# Side-chain swaps in a minibinder against UDP-N-acetylglucosamine 2-epimerase

## The starting design

The starting design was a 63-residue minibinder that laid two helices against UDP-N-acetylglucosamine 2-epimerase from Bacillota.

Target sequence: MYDAFDKYSKILNVKDIKLNTLFGEEIDVPKKFYYLTCHREENTKDDQTLLEIFKAMNDLDYPTIYPVHPRNKKRASRLNNLYNFKNIILCEPVGYLESTCLVKNAEKIVTDSGGLQREAFFANKKCVTLLDFECWPETMVENRNNLSKPIKSDILNNLNKIQKINDNYRPFGDGNSAMKIVDLLYKSYSERK

Starting binder: DKLKEDFKDSFDYFILMVNSAYEYYELAKKIADTEEAKKKFISTLGDIIIEFILDVIDVLKEN

Structure prediction before any mutation:
Amino acid sequence: MYDAFDKYSKILNVKDIKLNTLFGEEIDVPKKFYYLTCHREENTKDDQTLLEIFKAMNDLDYPTIYPVHPRNKKRASRLNNLYNFKNIILCEPVGYLESTCLVKNAEKIVTDSGGLQREAFFANKKCVTLLDFECWPETMVENRNNLSKPIKSDILNNLNKIQKINDNYRPFGDGNSAMKIVDLLYKSYSERK
Amino acid sequence: DKLKEDFKDSFDYFILMVNSAYEYYELAKKIADTEEAKKKFISTLGDIIIEFILDVIDVLKEN
Repeated sequence: MYDAFDKYSKILNVKDIKLNTLFGEEIDVPKKFYYLTCHREENTKDDQTLLEIFKAMNDLDYPTIYPVHPRNKKRASRLNNLYNFKNIILCEPVGYLESTCLVKNAEKIVTDSGGLQREAFFANKKCVTLLDFECWPETMVENRNNLSKPIKSDILNNLNKIQKINDNYRPFGDGNSAMKIVDLLYKSYSERK
Repeated sequence: DKLKEDFKDSFDYFILMVNSAYEYYELAKKIADTEEAKKKFISTLGDIIIEFILDVIDVLKEN
């Protein structure tokens, strides 16, 4: 029993994660970092939009880990090289275990993923969501998660808002995920026509 | 063409995430409460499926 619990908890150690950069290097996770995931069409569709996001993350006081969705590798790599951003680590996609561990150890989360918003909330990590609609209103109390436009000043402004955590507030129950999935799909379809 | 490539990239990403979530579930079953492991796995699969559906929609909008 002891060995099983010890083994399980150590399997999620951030020190054991290796990041494969898009430029062929294997590196360790920085001691302090921000975590970015970004692959929705509205955030990656053109150079200017993705560039605004990169400019915001590059200005932060710690490096940003950005696992790049395969569909976005070319644009992300090109913009990073063209503008010589030095504070963003573009890397290959990470698995779910690694992603969960990165969320638990990041300073703050910036994402356009519905699932990552909830993971950040459960980990008590400040989240800024790059969407124009509320996937999970339950996460947005007390600056725990703020919506942001993909504009440098908006992202930085929302990252600076201070979250307040109430341990008695437990809004998510099991079984409700299916209904929220349907609602999210409907909103995404209706708003993007 | 670009449509086929984008769809393949999205599908490969989806498969990566499903396999990773399943590996996590198998580990959780071995060392923790099986019922909590099942709940986490189902919730995680739901999130992965939503992300894939949104990826497909994004690919169609881009092409």

The binder's first helix ran from the target's P70 and R71, past the loop at P93 to G95, to a largely hydrophobic patch of Y8, I11, Y96 and L97. The second set acidic side chains against the target's R40, H69, R71 and R118, and nonpolar ones against I181 and L185.

All structures and effects described here were computed from models of the interface, not measured. Each design was compared with the reference, the best design up to that point.

## Y to I at position 24

Swapping Y to I at position 24 was predicted to weaken binding greatly. In the first helix, the tyrosine had rested against the target's Y8, Y96 and L97. The variant could not be placed reliably, but a short, branched isoleucine probably could not span this patch as the ring had.

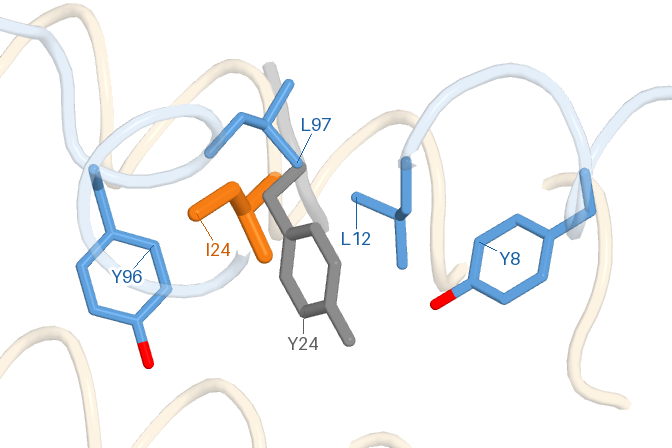
Y to I at position 24, overlaid on the reference pose near the target's Y8, Y96 and L97, with the old side chain gray, the new one orange and target residues blue. Here and below, any dashes link polar atoms that lie close in one sampled model; some don't hold up in repeat predictions, and the text doesn't count them.

## S to Q at position 10, D to L at position 47 and I to W at position 53

The design combining S to Q at position 10, D to L at position 47 and I to W at position 53 ranked far worse, and its pose was uncertain. The binder's S10 had only grazed the target, whereas D47 had formed a salt bridge with the target's R118 and I53 had packed against L185. Losing the charge pair or crowding in a tryptophan could each have been costly, but the swaps were not separated.

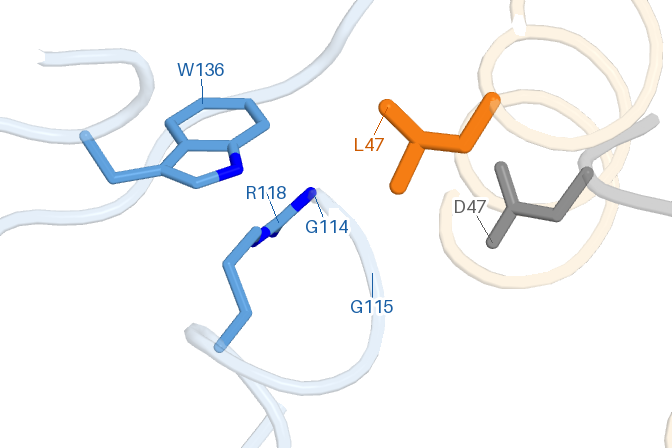
D to L at position 47, with the target's G114, G115, R118 and W136.

## E to N at position 51

Computed binding went down with E to N at position 51. From the second helix, the glutamate had paired with the target's R40 and hydrogen-bonded to H39, S113 and the G114 backbone. No dependable pose emerged, though asparagine, shorter and uncharged, seemed unlikely to sustain that network.

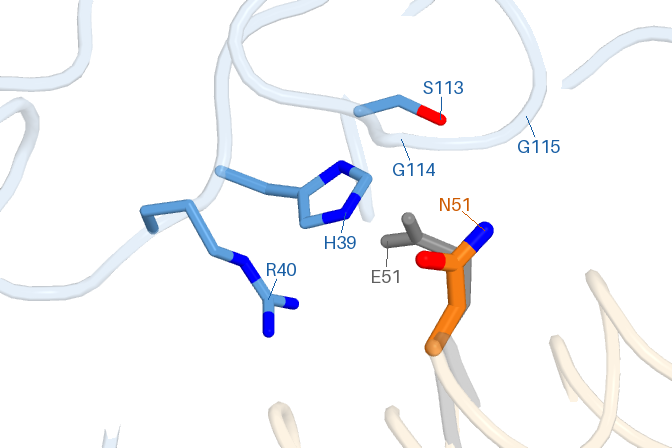
E to N at position 51, overlaid on the reference pose beside the target's H39, R40, S113 and G114.

## I to F at position 31

Changing I to F at position 31 left the ranking essentially unchanged. The isoleucine had packed against the target's Y8, while the phenylalanine only brushed K7 and I11, and the binder's L54 lost a backbone hydrogen bond to the target's R40. The larger ring apparently found nothing useful to fill, and the swap was not kept.

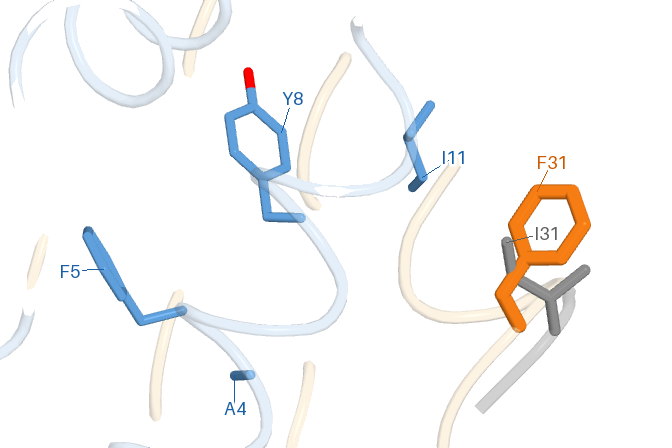
I to F at position 31, with the target's A4, F5, Y8 and I11.

## E to D at position 62

E to D at position 62 brought neither a predicted gain nor a loss. Near the binder's C terminus, the glutamate had lain against the target's E41 and formed a salt bridge with R71. Aspartate lost both contacts and sat near the like charge of E41, while the binder's Y24 picked up the target's I11. The salt bridge seemed to contribute little, and the reference stood.

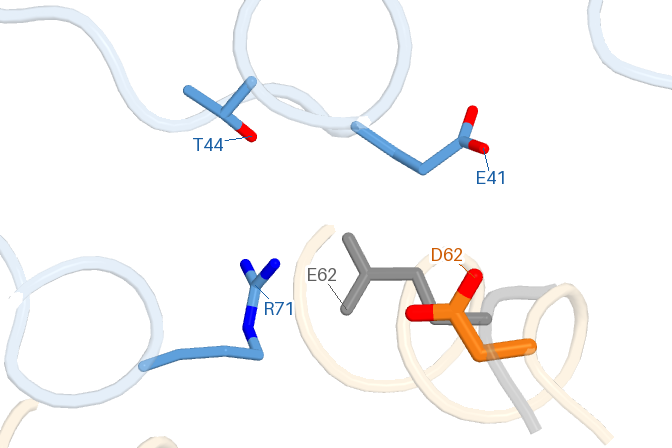
E to D at position 62, with the target's E41, T44 and R71.

## E to A at position 62

With E to A at position 62, computed binding again stayed about level. Alanine made no lasting contact, although the binder's S10 now hydrogen-bonded to the target's R71 and Y24 again reached I11. This supported the view that the glutamate was dispensable, but the swap was not adopted.

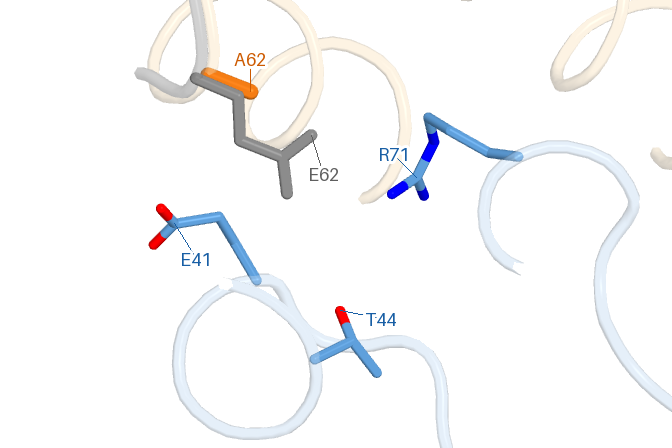
E to A at position 62, with the target's E41, T44 and R71.

## D to Q at position 58

The swap of D to Q at position 58 was predicted to destabilize the complex. Despite the target's acidic E41 and E42 nearby, the aspartate had formed a salt bridge with R40 and a hydrogen bond to the E41 backbone. The variant's placement was doubtful, but the result suggested that these bonds outweighed the repulsion that a neutral glutamine would relieve.

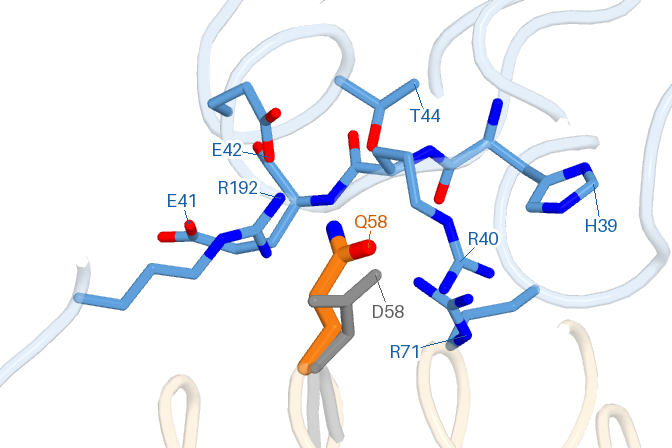
D to Q at position 58, overlaid on the reference pose near the target's R40, E41, E42 and R71.

## E to H at position 5

The design with E to H at position 5 ranked about level with the reference and was set aside. Early in the first helix, the glutamate had scarcely reached the target's K74, and histidine held no steady contact, as expected of a position outside the main interface.

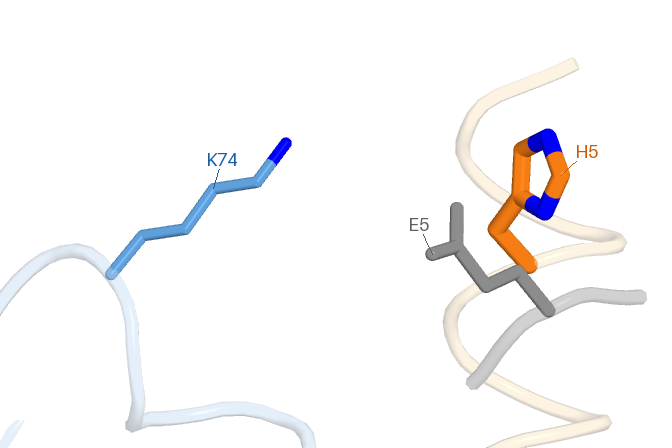
E to H at position 5, with the target's K74.

## T to A at position 44

T to A at position 44 was predicted to strengthen binding, and this design became the reference. Threonine, in the second helix, had both packed against and hydrogen-bonded to the target's Y96; alanine kept only the packing. The binder's A21 now also met Y96, its S10 bonded to the target's R71, and its K61 paired with the target's E41. The smaller, helix-favoring residue may have let both helices settle around the tyrosine.

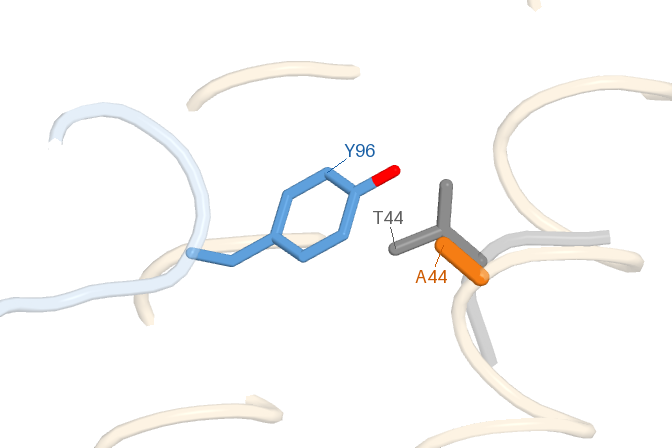
T to A at position 44, with the target's Y96.

## E to D at position 51

Shortening E to D at position 51 gave a predicted loss. In the new reference, the glutamate had bonded to the target's H39 and R40, whereas aspartate bonded only to S113. The binder's D55 also lost its salt bridge to R40, and its S43 lost a hydrogen bond to the target's R118. Together with the asparagine result, this suggested that reach mattered here, since keeping the charge was not enough.

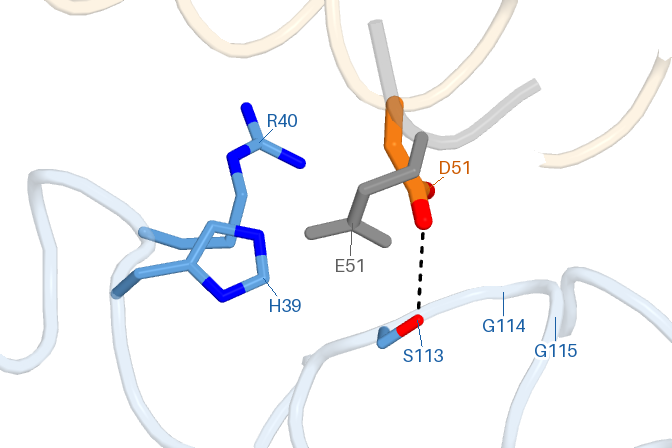
E to D at position 51, with the target's H39, R40, S113 and G114.

## M to Q at position 17, I to M at position 50 and E to D at position 51

Combining M to Q at position 17, I to M at position 50 and E to D at position 51 raised computed binding greatly, and all three were carried forward. The binder's M17 had only packed on the target's G95 and Y96; glutamine stayed against G95 and hydrogen-bonded to the backbone of V94 and Y96, a natural role for an amide beside a loop. At position 50, isoleucine had met the target's I181 and L184, while the flexible methionine touched G114, I181 and L185.

The binder's D51 again traded the target's H39 and R40 for S113. Because that swap alone had ranked worse, the gain probably came from one or both of the others, though their shares were unresolved.

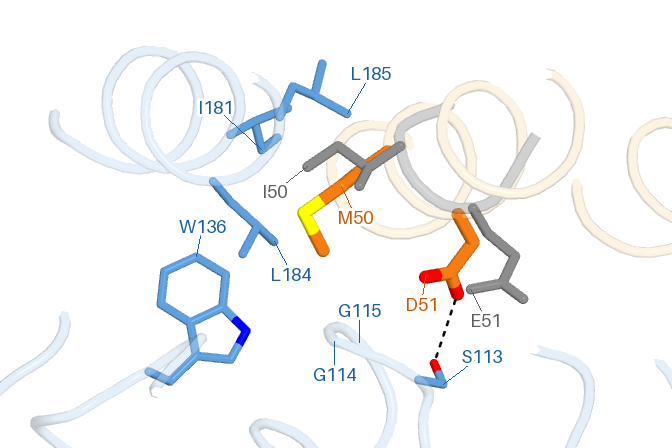
I to M at position 50 and E to D at position 51, with the target's S113, G114, I181, L184 and L185.

## S to G at position 20

Replacing S with G at position 20 was predicted to weaken binding. Midway along the first helix, serine had fitted against the target's G95 and Y96 and hydrogen-bonded to the backbone of Y96 and L97. Glycine kept only faint contact and may also have loosened the helix. A new bond from the binder's D51 to the target's G114 backbone evidently did not compensate.

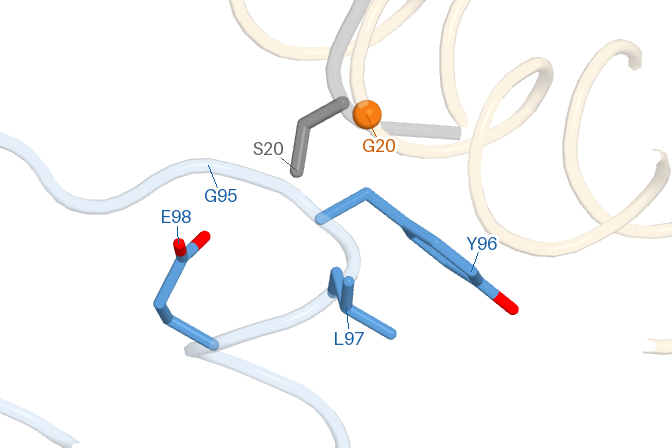
S to G at position 20, with the target's G95, Y96, L97 and E98.

## D to S at position 33, G to P at position 46 and E to R at position 62

A large predicted loss followed D to S at position 33, G to P at position 46 and E to R at position 62, with no trustworthy pose. The binder's D33, in the connecting loop, had made no steady contact, and G46 had only skimmed the target's I181. Proline could have distorted the second helix, and arginine could have repelled the target's R71, the former partner of the binder's E62. No swap could be singled out.

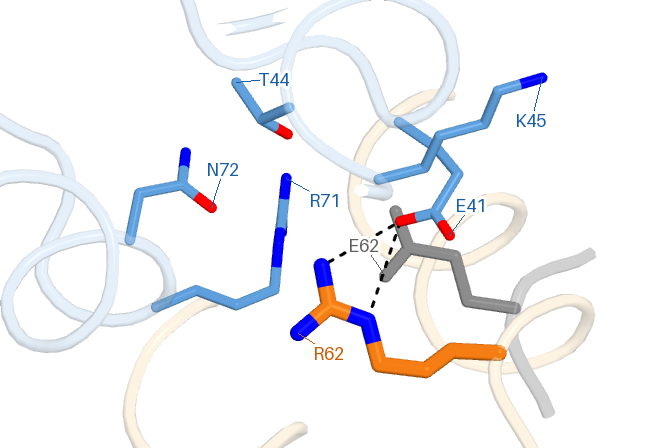
E to R at position 62, with the target's E41, K45 and R71.

## L to R at position 27

L to R at position 27 was predicted to stabilize the complex and gave the next reference. Leucine, late in the first helix, had touched only the target's I11. Arginine packed against both I11 and L97 and hydrogen-bonded to the I11 backbone, so its long stem and polar tip each appeared useful. Elsewhere, the binder's K39 came to rest against the target's D174, while its E36 lost a salt bridge to the target's K7.

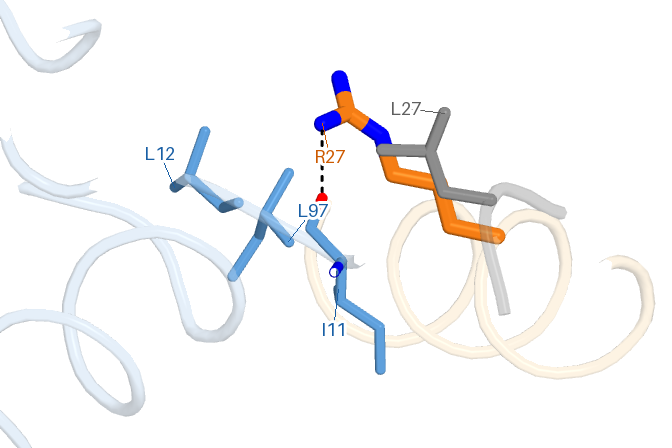
L to R at position 27, with the target's I11, L12 and L97.

## R to M at position 27

The design with R to M at position 27 ranked worse. Methionine preserved the packing on the target's I11 and L97 but could not make the backbone hydrogen bond, and the binder's K39 lost its contacts with the target's D174. Arginine's advantage therefore seemed to involve its polar tip as well as its length.

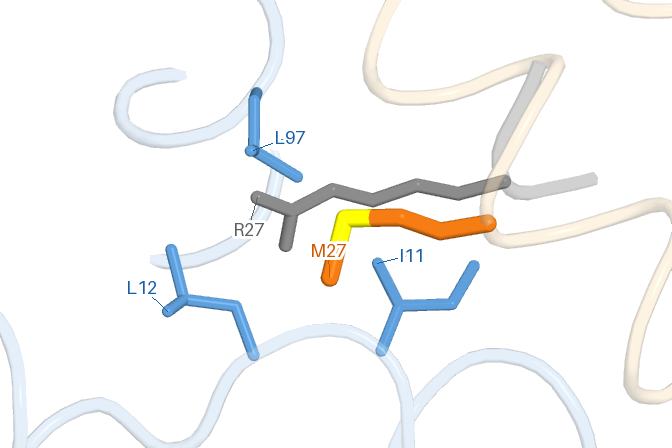
R to M at position 27, with the target's I11, L12 and L97.

## The final design

The best design carried Q17, R27, A44, M50 and D51. It ranked far better than the start, and its interface was predicted with confidence.

Final binder: DKLKEDFKDSFDYFILQVNSAYEYYERAKKIADTEEAKKKFISALGDIIMDFILDVIDVLKEN

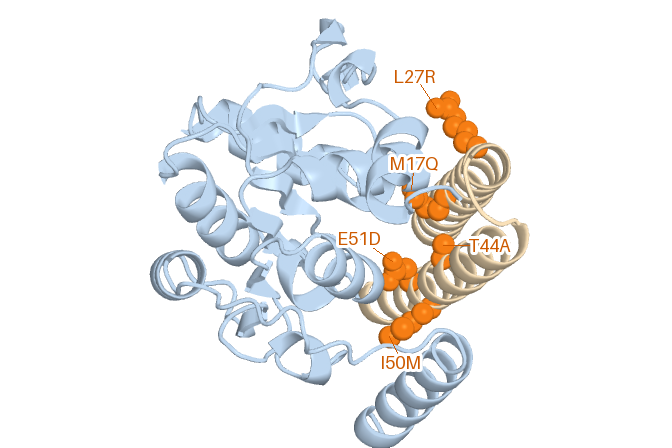
The final complex, with the target pale blue, the binder pale orange and side chains that differ from the start as orange spheres.

## What the target wants from a binder

Along the first helix, the predictions favored an aromatic ring at position 24 against the target's Y96 and L97, flanked by side chains that bond to the target's backbone: serine at 20, arginine at 27 and probably glutamine at 17.

Along the second, they favored a small alanine at 44 against the target's Y96 and an aspartate at 58 for its R40. The best design also held the target's R118 and R71 with the binder's D47 and D55, and covered the region around the target's I181 and L185 with M50 and I53, though none of these was tested alone. At position 51, glutamate was preferred in single swaps, and aspartate ranked well only alongside Q17 and M50.

The predictions argued against isoleucine at 24, glycine at 20, a purely nonpolar side chain at 27, and neutral amides at 51 or 58. Proline within the second helix remained suspect but was never isolated. Positions 5, 31 and 62 tolerated the single swaps tried, with no predicted gain.